# A minibinder against an EFTu/EF1A C-terminal domain protein

Target, a Flavobacteriaceae protein containing a translation elongation factor EFTu/EF1A C-terminal domain: MENKPHFTALLTYLNEEESGKSTPYLNGTRAGFLFSYQNKIVFGNKNFTEQDLVYPSDIVKTEITLFTNIATLNKIYVGLDFDFFEGDVLIGKGIITKLLDSDFVAE

Starting minibinder, 94 residues: NEKEGREKITKEEAEEILKALEKQVKFYRDALSKGDKKLVDRYFRNINILLRTLKEQIDENDKVPVQLVEFIKEQSKNQIKELYDELKKKEEKQ

Predicted complex (target, then binder):
């Protein structure tokens, strides 16, 4: 019931040449997130707050909810970047712009 | 109200992006001093993404203080260009 988003990030999707995909991406899909400070993918959901579809090369504001106990992660902070995947395919990169869960406050 | 939200970032969101940009520039300089090419490229890309986002909002919206954004764009652009040029020179010397 209270699955609040953990943070807001700007996601940058790979272009058609980088991904080999020219079709749009749906909202609300699951993704794997690889933060720059760790070696393991953390899974979660993405919600585009201002649009339903995203095309290759788009930059989109997204709320992200991770499927893990966030207290077990290394600290998350504004400016932290990550890669995100659907399956084992790199889809794009992201940068955290706002922390929504106070337990994440760092520096 | 929840309906058709914002089409553009708010002043608060712009300030959050500027804060993220400041961190990326710091990380970029640190990576360059360590000679970590992978991190340099990573942070350089992040800086360009943040700058592009701010520029699009400035061009279409006056919600962000113009003086602050212009200052950040100028400082970040010069620093990034200088450091990127330095990285390229290091790659070519070998």
């Amino acid at each position: 019931m209270e699955n609040k988003p953990h943070f807001t990030a700007l996601l940058t999707y790979l272009n058609e040449e980088e991904s080999g995909k020219s079709t749009p991406y749906l909202n609300g899909t699951r993704a794997g997130f690889l933060f720059s400070y760790q070696n393991k993918i953390v899974f979660g959901n993405k919600n585009f707050t201002e649009q339903d579809l995203v095309y290759p090369s788009d930059i989109v504001k997204t709320e992200i909810t991770l499927f893990t106990n966030i207290a077990t992660l290394n600290k998350i902070y504004v400016g932290l970047d990550f890669d995100f995947f659907e399956g084992d395919v790199l889809i794009g990169k992201g940068i955290i712009t706002k922390l929504l869960d106070s337990d994440f406050v760092a520096e | 109200n929840e309906k058709e939200g914002r089409e553009k970032i708010t002043k608060e969101e712009a300030e959050e992006i500027l804060k993220a940009l400041e961190k990326q520039v710091k990380f970029y300089r640190d990576a360059l001093s360590k000679g970590d090419k992978k991190l340099v490229d990573r942070y350089f890309r992040n800086i360009n993404i943040l700058l592009r986002t701010l520029k699009e909002q400035i061009d279409e919206n006056d919600k962000v203080p113009v003086q602050l954004v212009e200052f950040i764009k100028e400082q970040s652009k010069n620093q990034i260009k200088e450091l990127y040029d330095e990285l390229k020179k290091k790659e070519e010397k070998q």

The site lay mostly on the target's β-strands, where nonpolar L10 and I95 were accompanied by charged K61, D81, K93 and K98, with Y77 in a loop. The binder met it with helices 1 and 2. All structures and outcomes here were computed, and none was checked by experiment. Each variant was made from, and compared with, the best design so far, called the parent sequence.

1. E13R+R42L was predicted to lower affinity sharply. Binder E13 in helix 1 had formed a salt bridge with target K61, while R42 in helix 2 had lain against target S36 and paired with D81. The variant could not be placed reliably. Losing both charge pairs was a plausible cause, though the swaps were not separated.

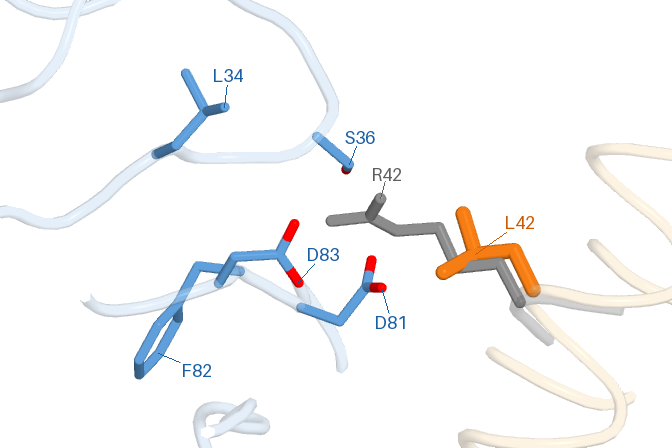
R42L laid onto the parent's pose, with the old side chain gray, the new one orange, and target L34, S36, D81, F82 and D83 blue. Throughout, dashed lines are the polar contacts of just the one model drawn; the text follows the consensus of the predictions, so the two can differ.

2. I17M, in helix 1, registered no real change from the parent sequence in modelled binding. Isoleucine had touched target L10, whereas the longer methionine reached T97. One contact apparently made up for the other, and I17 stayed.

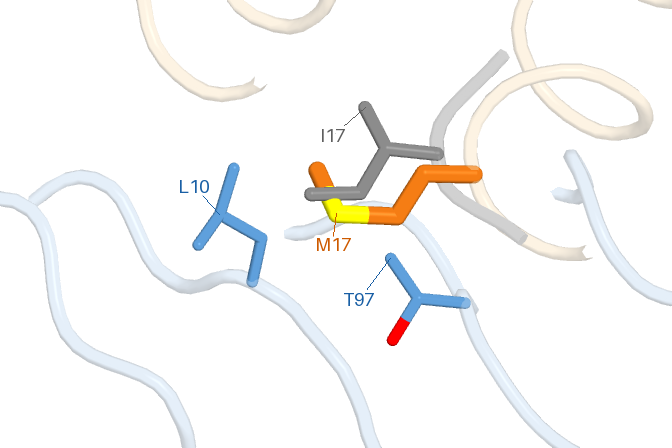
I17M with target L10 and T97.

3. With L50F, in helix 2, predicted binding worsened. Leucine had rested on target I95, and the variant had no dependable pose. The rigid ring may have been too bulky for a space that suited leucine.

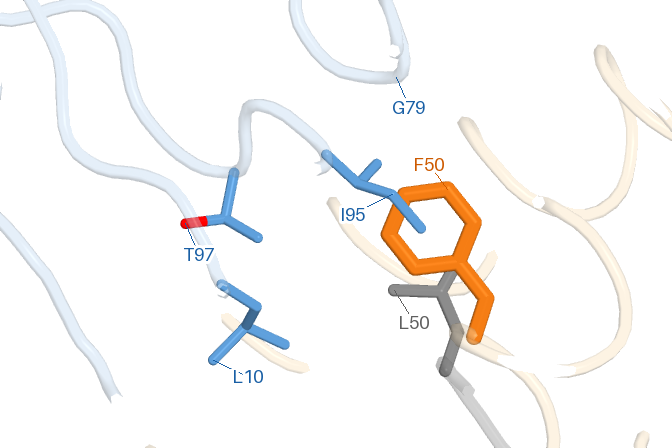
L50F laid onto the parent's pose, with target L10, G79, I95 and T97.

4. Carrying R42S, the binder was expected to be weaker than the parent sequence. Its placement was uncertain, but a short, neutral serine could not reproduce arginine's salt bridge to target D81, which probably contributed to the loss.

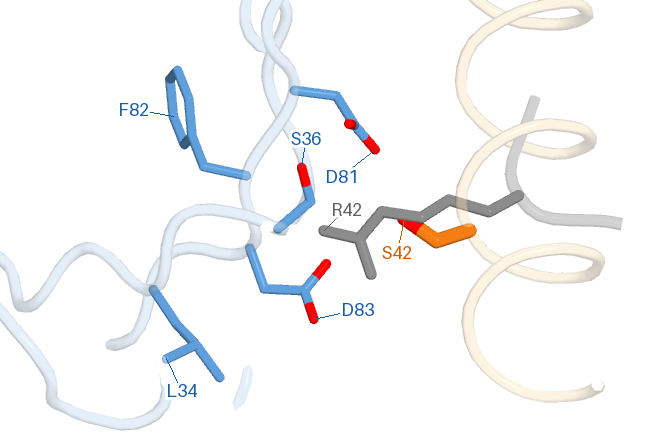
R42S laid onto the parent's pose, with target S36, D81 and D83.

5. F27I, in helix 1, lowered the computed affinity. Phenylalanine had leaned against target Y77, and no trustworthy pose emerged with isoleucine. Both are hydrophobic, so the reach or flat face of the ring seemed to matter.

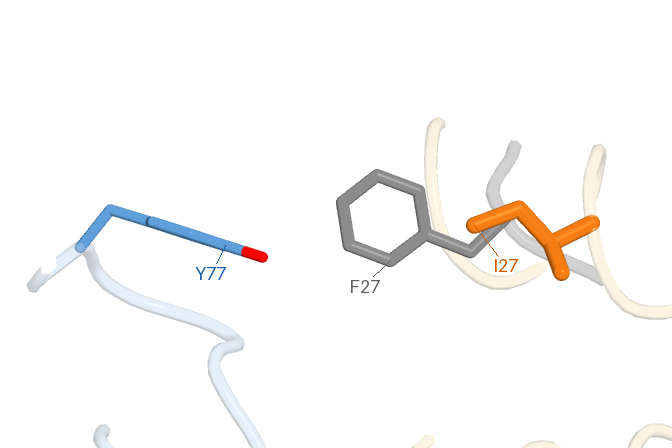
F27I with target Y77.

6. R42M marked a large predicted regression from the parent sequence. Methionine offered much of arginine's length but no charge to pair with target D81, and the pose was unresolved. Together with serine and leucine, it suggested a need for the charged group, though this did not explain why serine cost less.

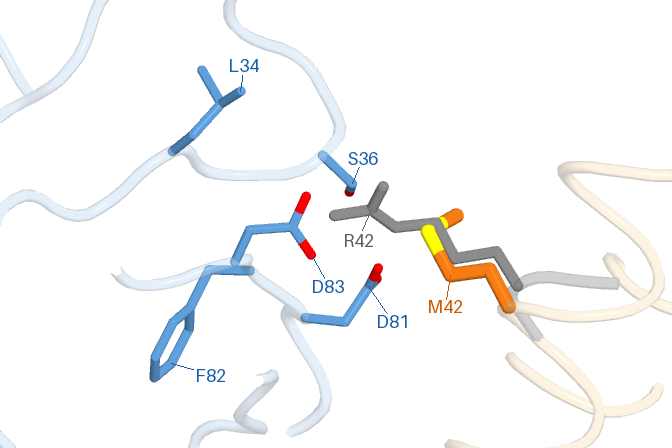
R42M with target S36, D81 and D83.

7. With E7M, in the loop before helix 1, modelled binding improved. Glutamate had made no lasting contact, whereas methionine settled against target L10, V60 and K61. Its flexible, nonpolar chain presumably extended the interface over these strand residues. The swap was carried forward.

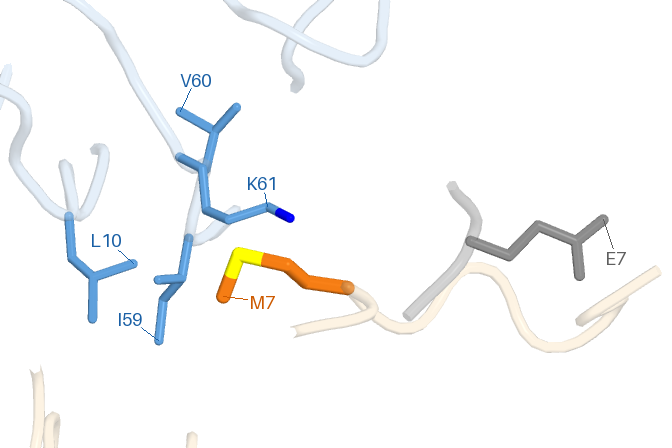
E7M with target L10, I59, V60 and K61, the old binder laid onto the new pose.

8. Carrying K23T+T53V, the binder was predicted to be stronger than the parent sequence. In helix 1, K23 had touched target G79; threonine kept that contact, added Y77 and hydrogen-bonded to the backbone of V78. In helix 2, T53 had met target L10, while valine met I59, which binder M7 now also reached. Either the hydrogen bond or the nonpolar packing could have helped, and both swaps were kept.

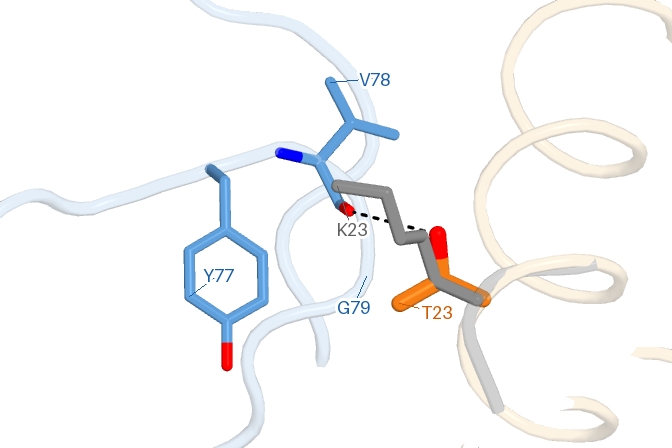
K23T with target Y77, V78 and G79.

9. E2Y left the computed affinity about the same. Neither side chain at this position in the binder's N-terminal loop engaged the target steadily, and the swap was dropped.

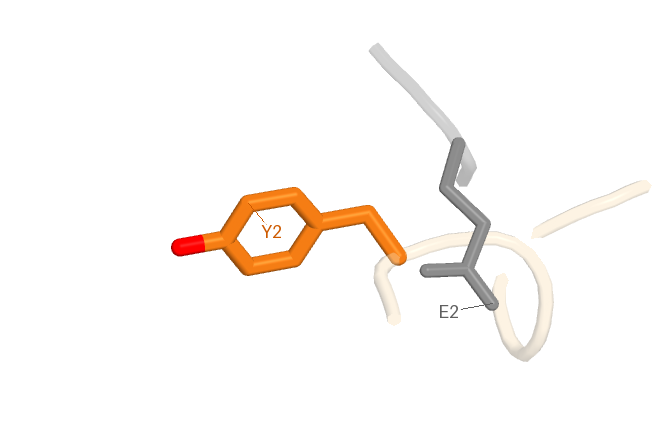
E2Y, with no target residue close enough to draw.

10. E13K+Q24K, both in helix 1, marked a steep regression in predicted binding. Binder E13 had paired with target K61, and Q24 had hydrogen-bonded to the backbone of target G79. The variant sat differently: its K13 paired with target D81 and touched I95, while its K24 met target I59 and the backbone of S57. Repulsion from K61 or the lost hydrogen bond may have disfavored the original arrangement.

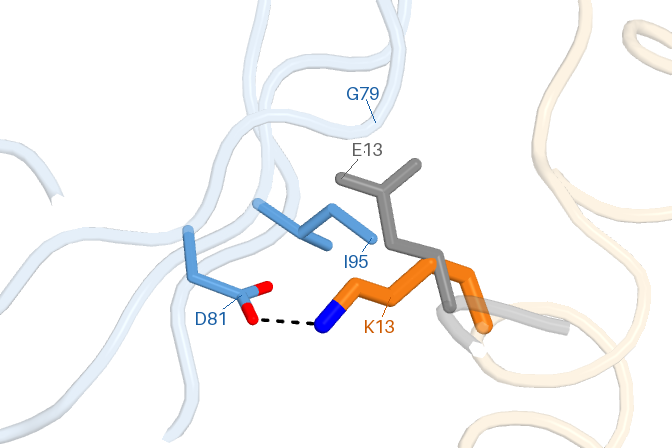
E13K with target G79, D81 and I95, the old binder laid onto the new pose.

11. With E16D+R45D, predicted binding improved. In helix 1, the shorter D16 gave up a salt bridge to target K98 but lay against T97 and K98. In helix 2, R45 had held a positive charge near target K93, and aspartate made a salt bridge there instead. Binder N46 moved its hydrogen bond from target D81 to K93, Q24 bonded to target D81, and I49 reached target I59. The charge reversal was an attractive explanation but was not tested alone. Both swaps were retained.

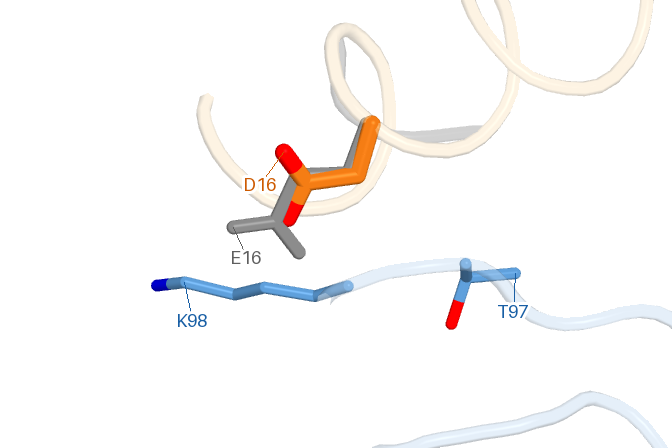
E16D with target T97 and K98.

12. Carrying I72F, the design was expected to bind much like the parent sequence. This helix 3 position had no stable contact with the target before or after, and isoleucine stayed.

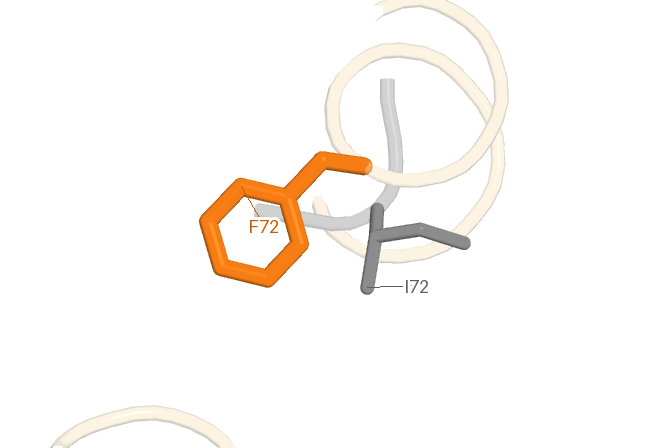
I72F, with no target residue close enough to draw.

13. I49L+R52Y, in helix 2, kept modelled affinity roughly unchanged. Leucine held on to target I59 but lost T12, and tyrosine rested on I59, which arginine had only grazed. Binder D45 lost its bridge to target K93, and V53 its contact with target I59. Gains and losses seemed to cancel, and neither swap was kept.

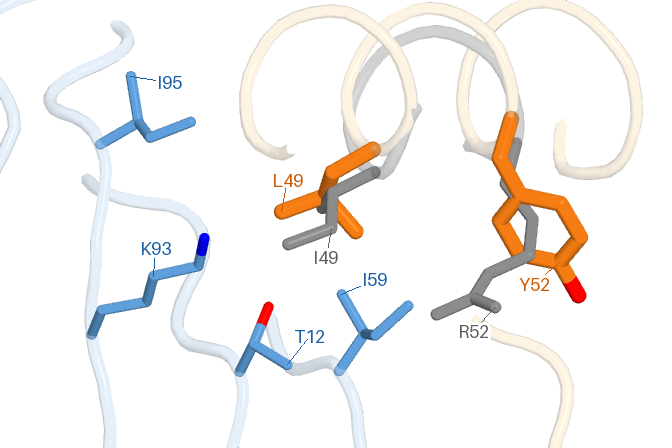
I49L+R52Y with target T12, I59, K93 and I95.

14. M7A+I17A was a predicted step back from the parent sequence. Binder M7 had covered target L10, I59, V60 and K61, whereas alanine made only a hydrogen bond between its backbone and that of I59. Binder position 17 lost target L10 and scarcely reached T97. Elsewhere, E13 gained packing against target K61, and Q24 lost its bond to target D81. Trimming two nonpolar side chains probably left the L10 patch poorly covered.

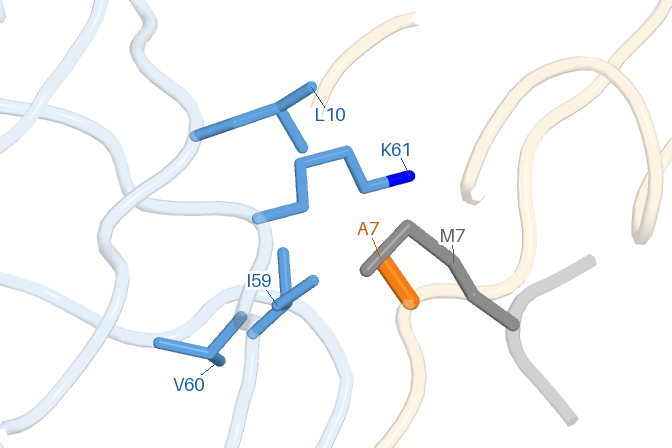
M7A with target L10, I59, V60 and K61.

15. With K8Q+A20F, computed binding worsened greatly. Binder K8, in the loop, had made a backbone hydrogen bond to target K61, and A20 in helix 1 had just brushed target V78, G79, I95 and I96. No reliable pose was found. A ring may not have fitted where alanine sat, although K8Q could have contributed.

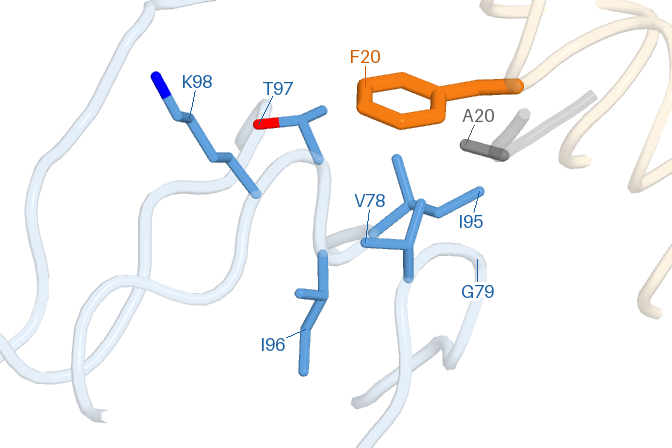
A20F laid onto the parent's pose, with target V78, G79, I95 and I96.

16. Carrying Y43H, in helix 2, the binder was predicted to be stronger than the parent sequence. Tyrosine had only skimmed target D81, whereas histidine lay against target Y37 and hydrogen-bonded to it. Binder L39 also met Y37, F27 reached target L80, and Q24 pressed against target D81, though I49 left target I59. The smaller polar ring appeared to allow a closer fit to the Y37 loop, and it was kept.

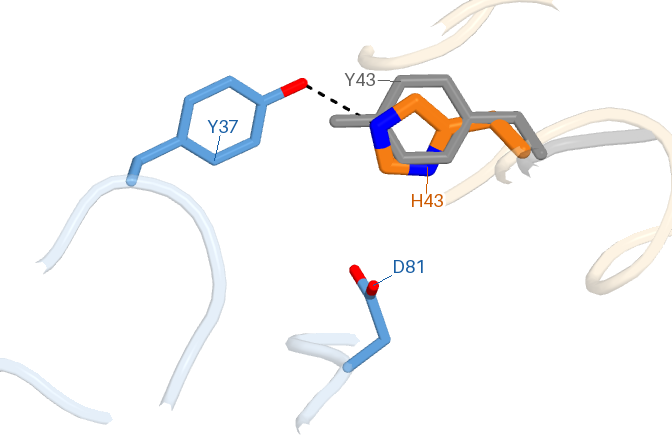
Y43H with target Y37 and D81.

17. K3R+E74K made little difference to predicted affinity. Neither binder position, in the N-terminal loop and helix 3 respectively, held a persistent target contact in either form. The parent sequence stood.

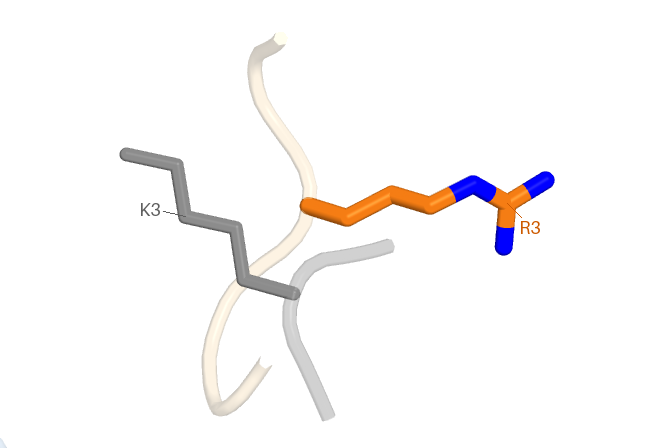
K3R, the old binder laid onto the new pose, with no target residue close enough to draw.

18. K3R alone registered no appreciable change in modelled binding. It exchanged one positive side chain for another, neither steadily touching the target, and was not adopted.

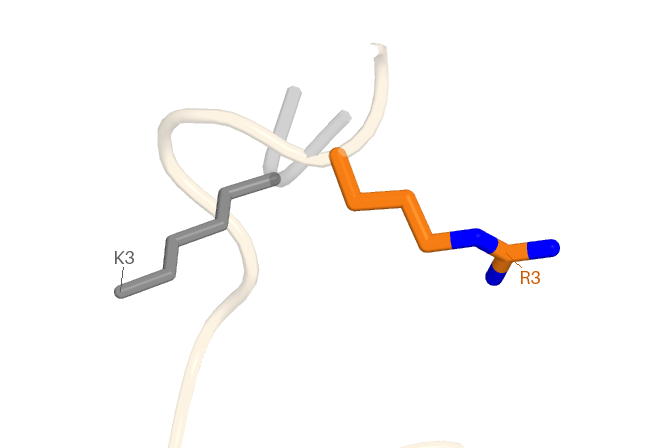
K3R, with no target residue close enough to draw.

The best design was variant 16, which combined E7M+E16D+K23T+Y43H+R45D+T53V. It was predicted to bind far better than the start, with a confidently modelled interface.

Final sequence: NEKEGRMKITKEEAEDILKALETQVKFYRDALSKGDKKLVDRHFDNINILLRVLKEQIDENDKVPVQLVEFIKEQSKNQIKELYDELKKKEEKQ

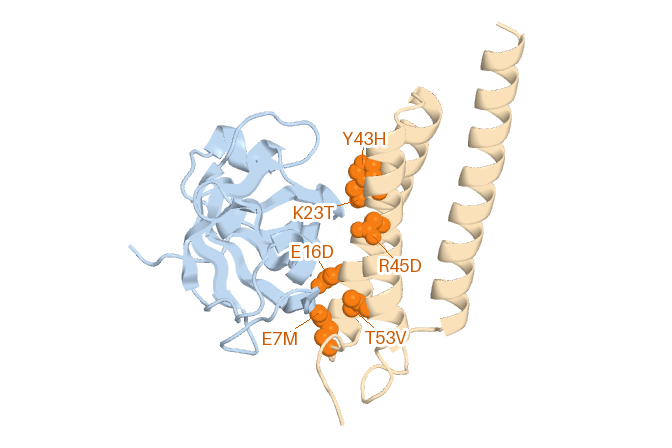
The final complex, with the target pale blue, the binder pale orange and side chains that differ from the start as orange spheres.

For this target, the predictions favored aliphatic side chains over the strands: binder M7 and I17 on target L10, M7 and V53 on target I59, I49 on target T12, and L50 on target I95. Toward the loops, they favored a small hydrogen-bonding T23 at the backbone of target V78, an aromatic F27 against target Y37, Y77 and L80, and the polar ring of H43 on target Y37.

Around this packing, the favored binder matched the target's charges. Its R42 paired with target D81 and D83, and its acidic E12, E13 and D45 paired with target K98, K61 and K93, respectively. The amides of binder Q24 and N46 both hydrogen-bonded to target D81 in the final model.

The predictions argued against neutral replacements for binder R42, isoleucine at 27 and phenylalanine at 50. Less certainly, because the swaps came in pairs, they disfavored positive charge at 13 and 24, alanine at 7 and 17, and bulk at 20. Swaps at 2, 3, 72 and 74, which made no steady contact with the target, offered no predicted gain.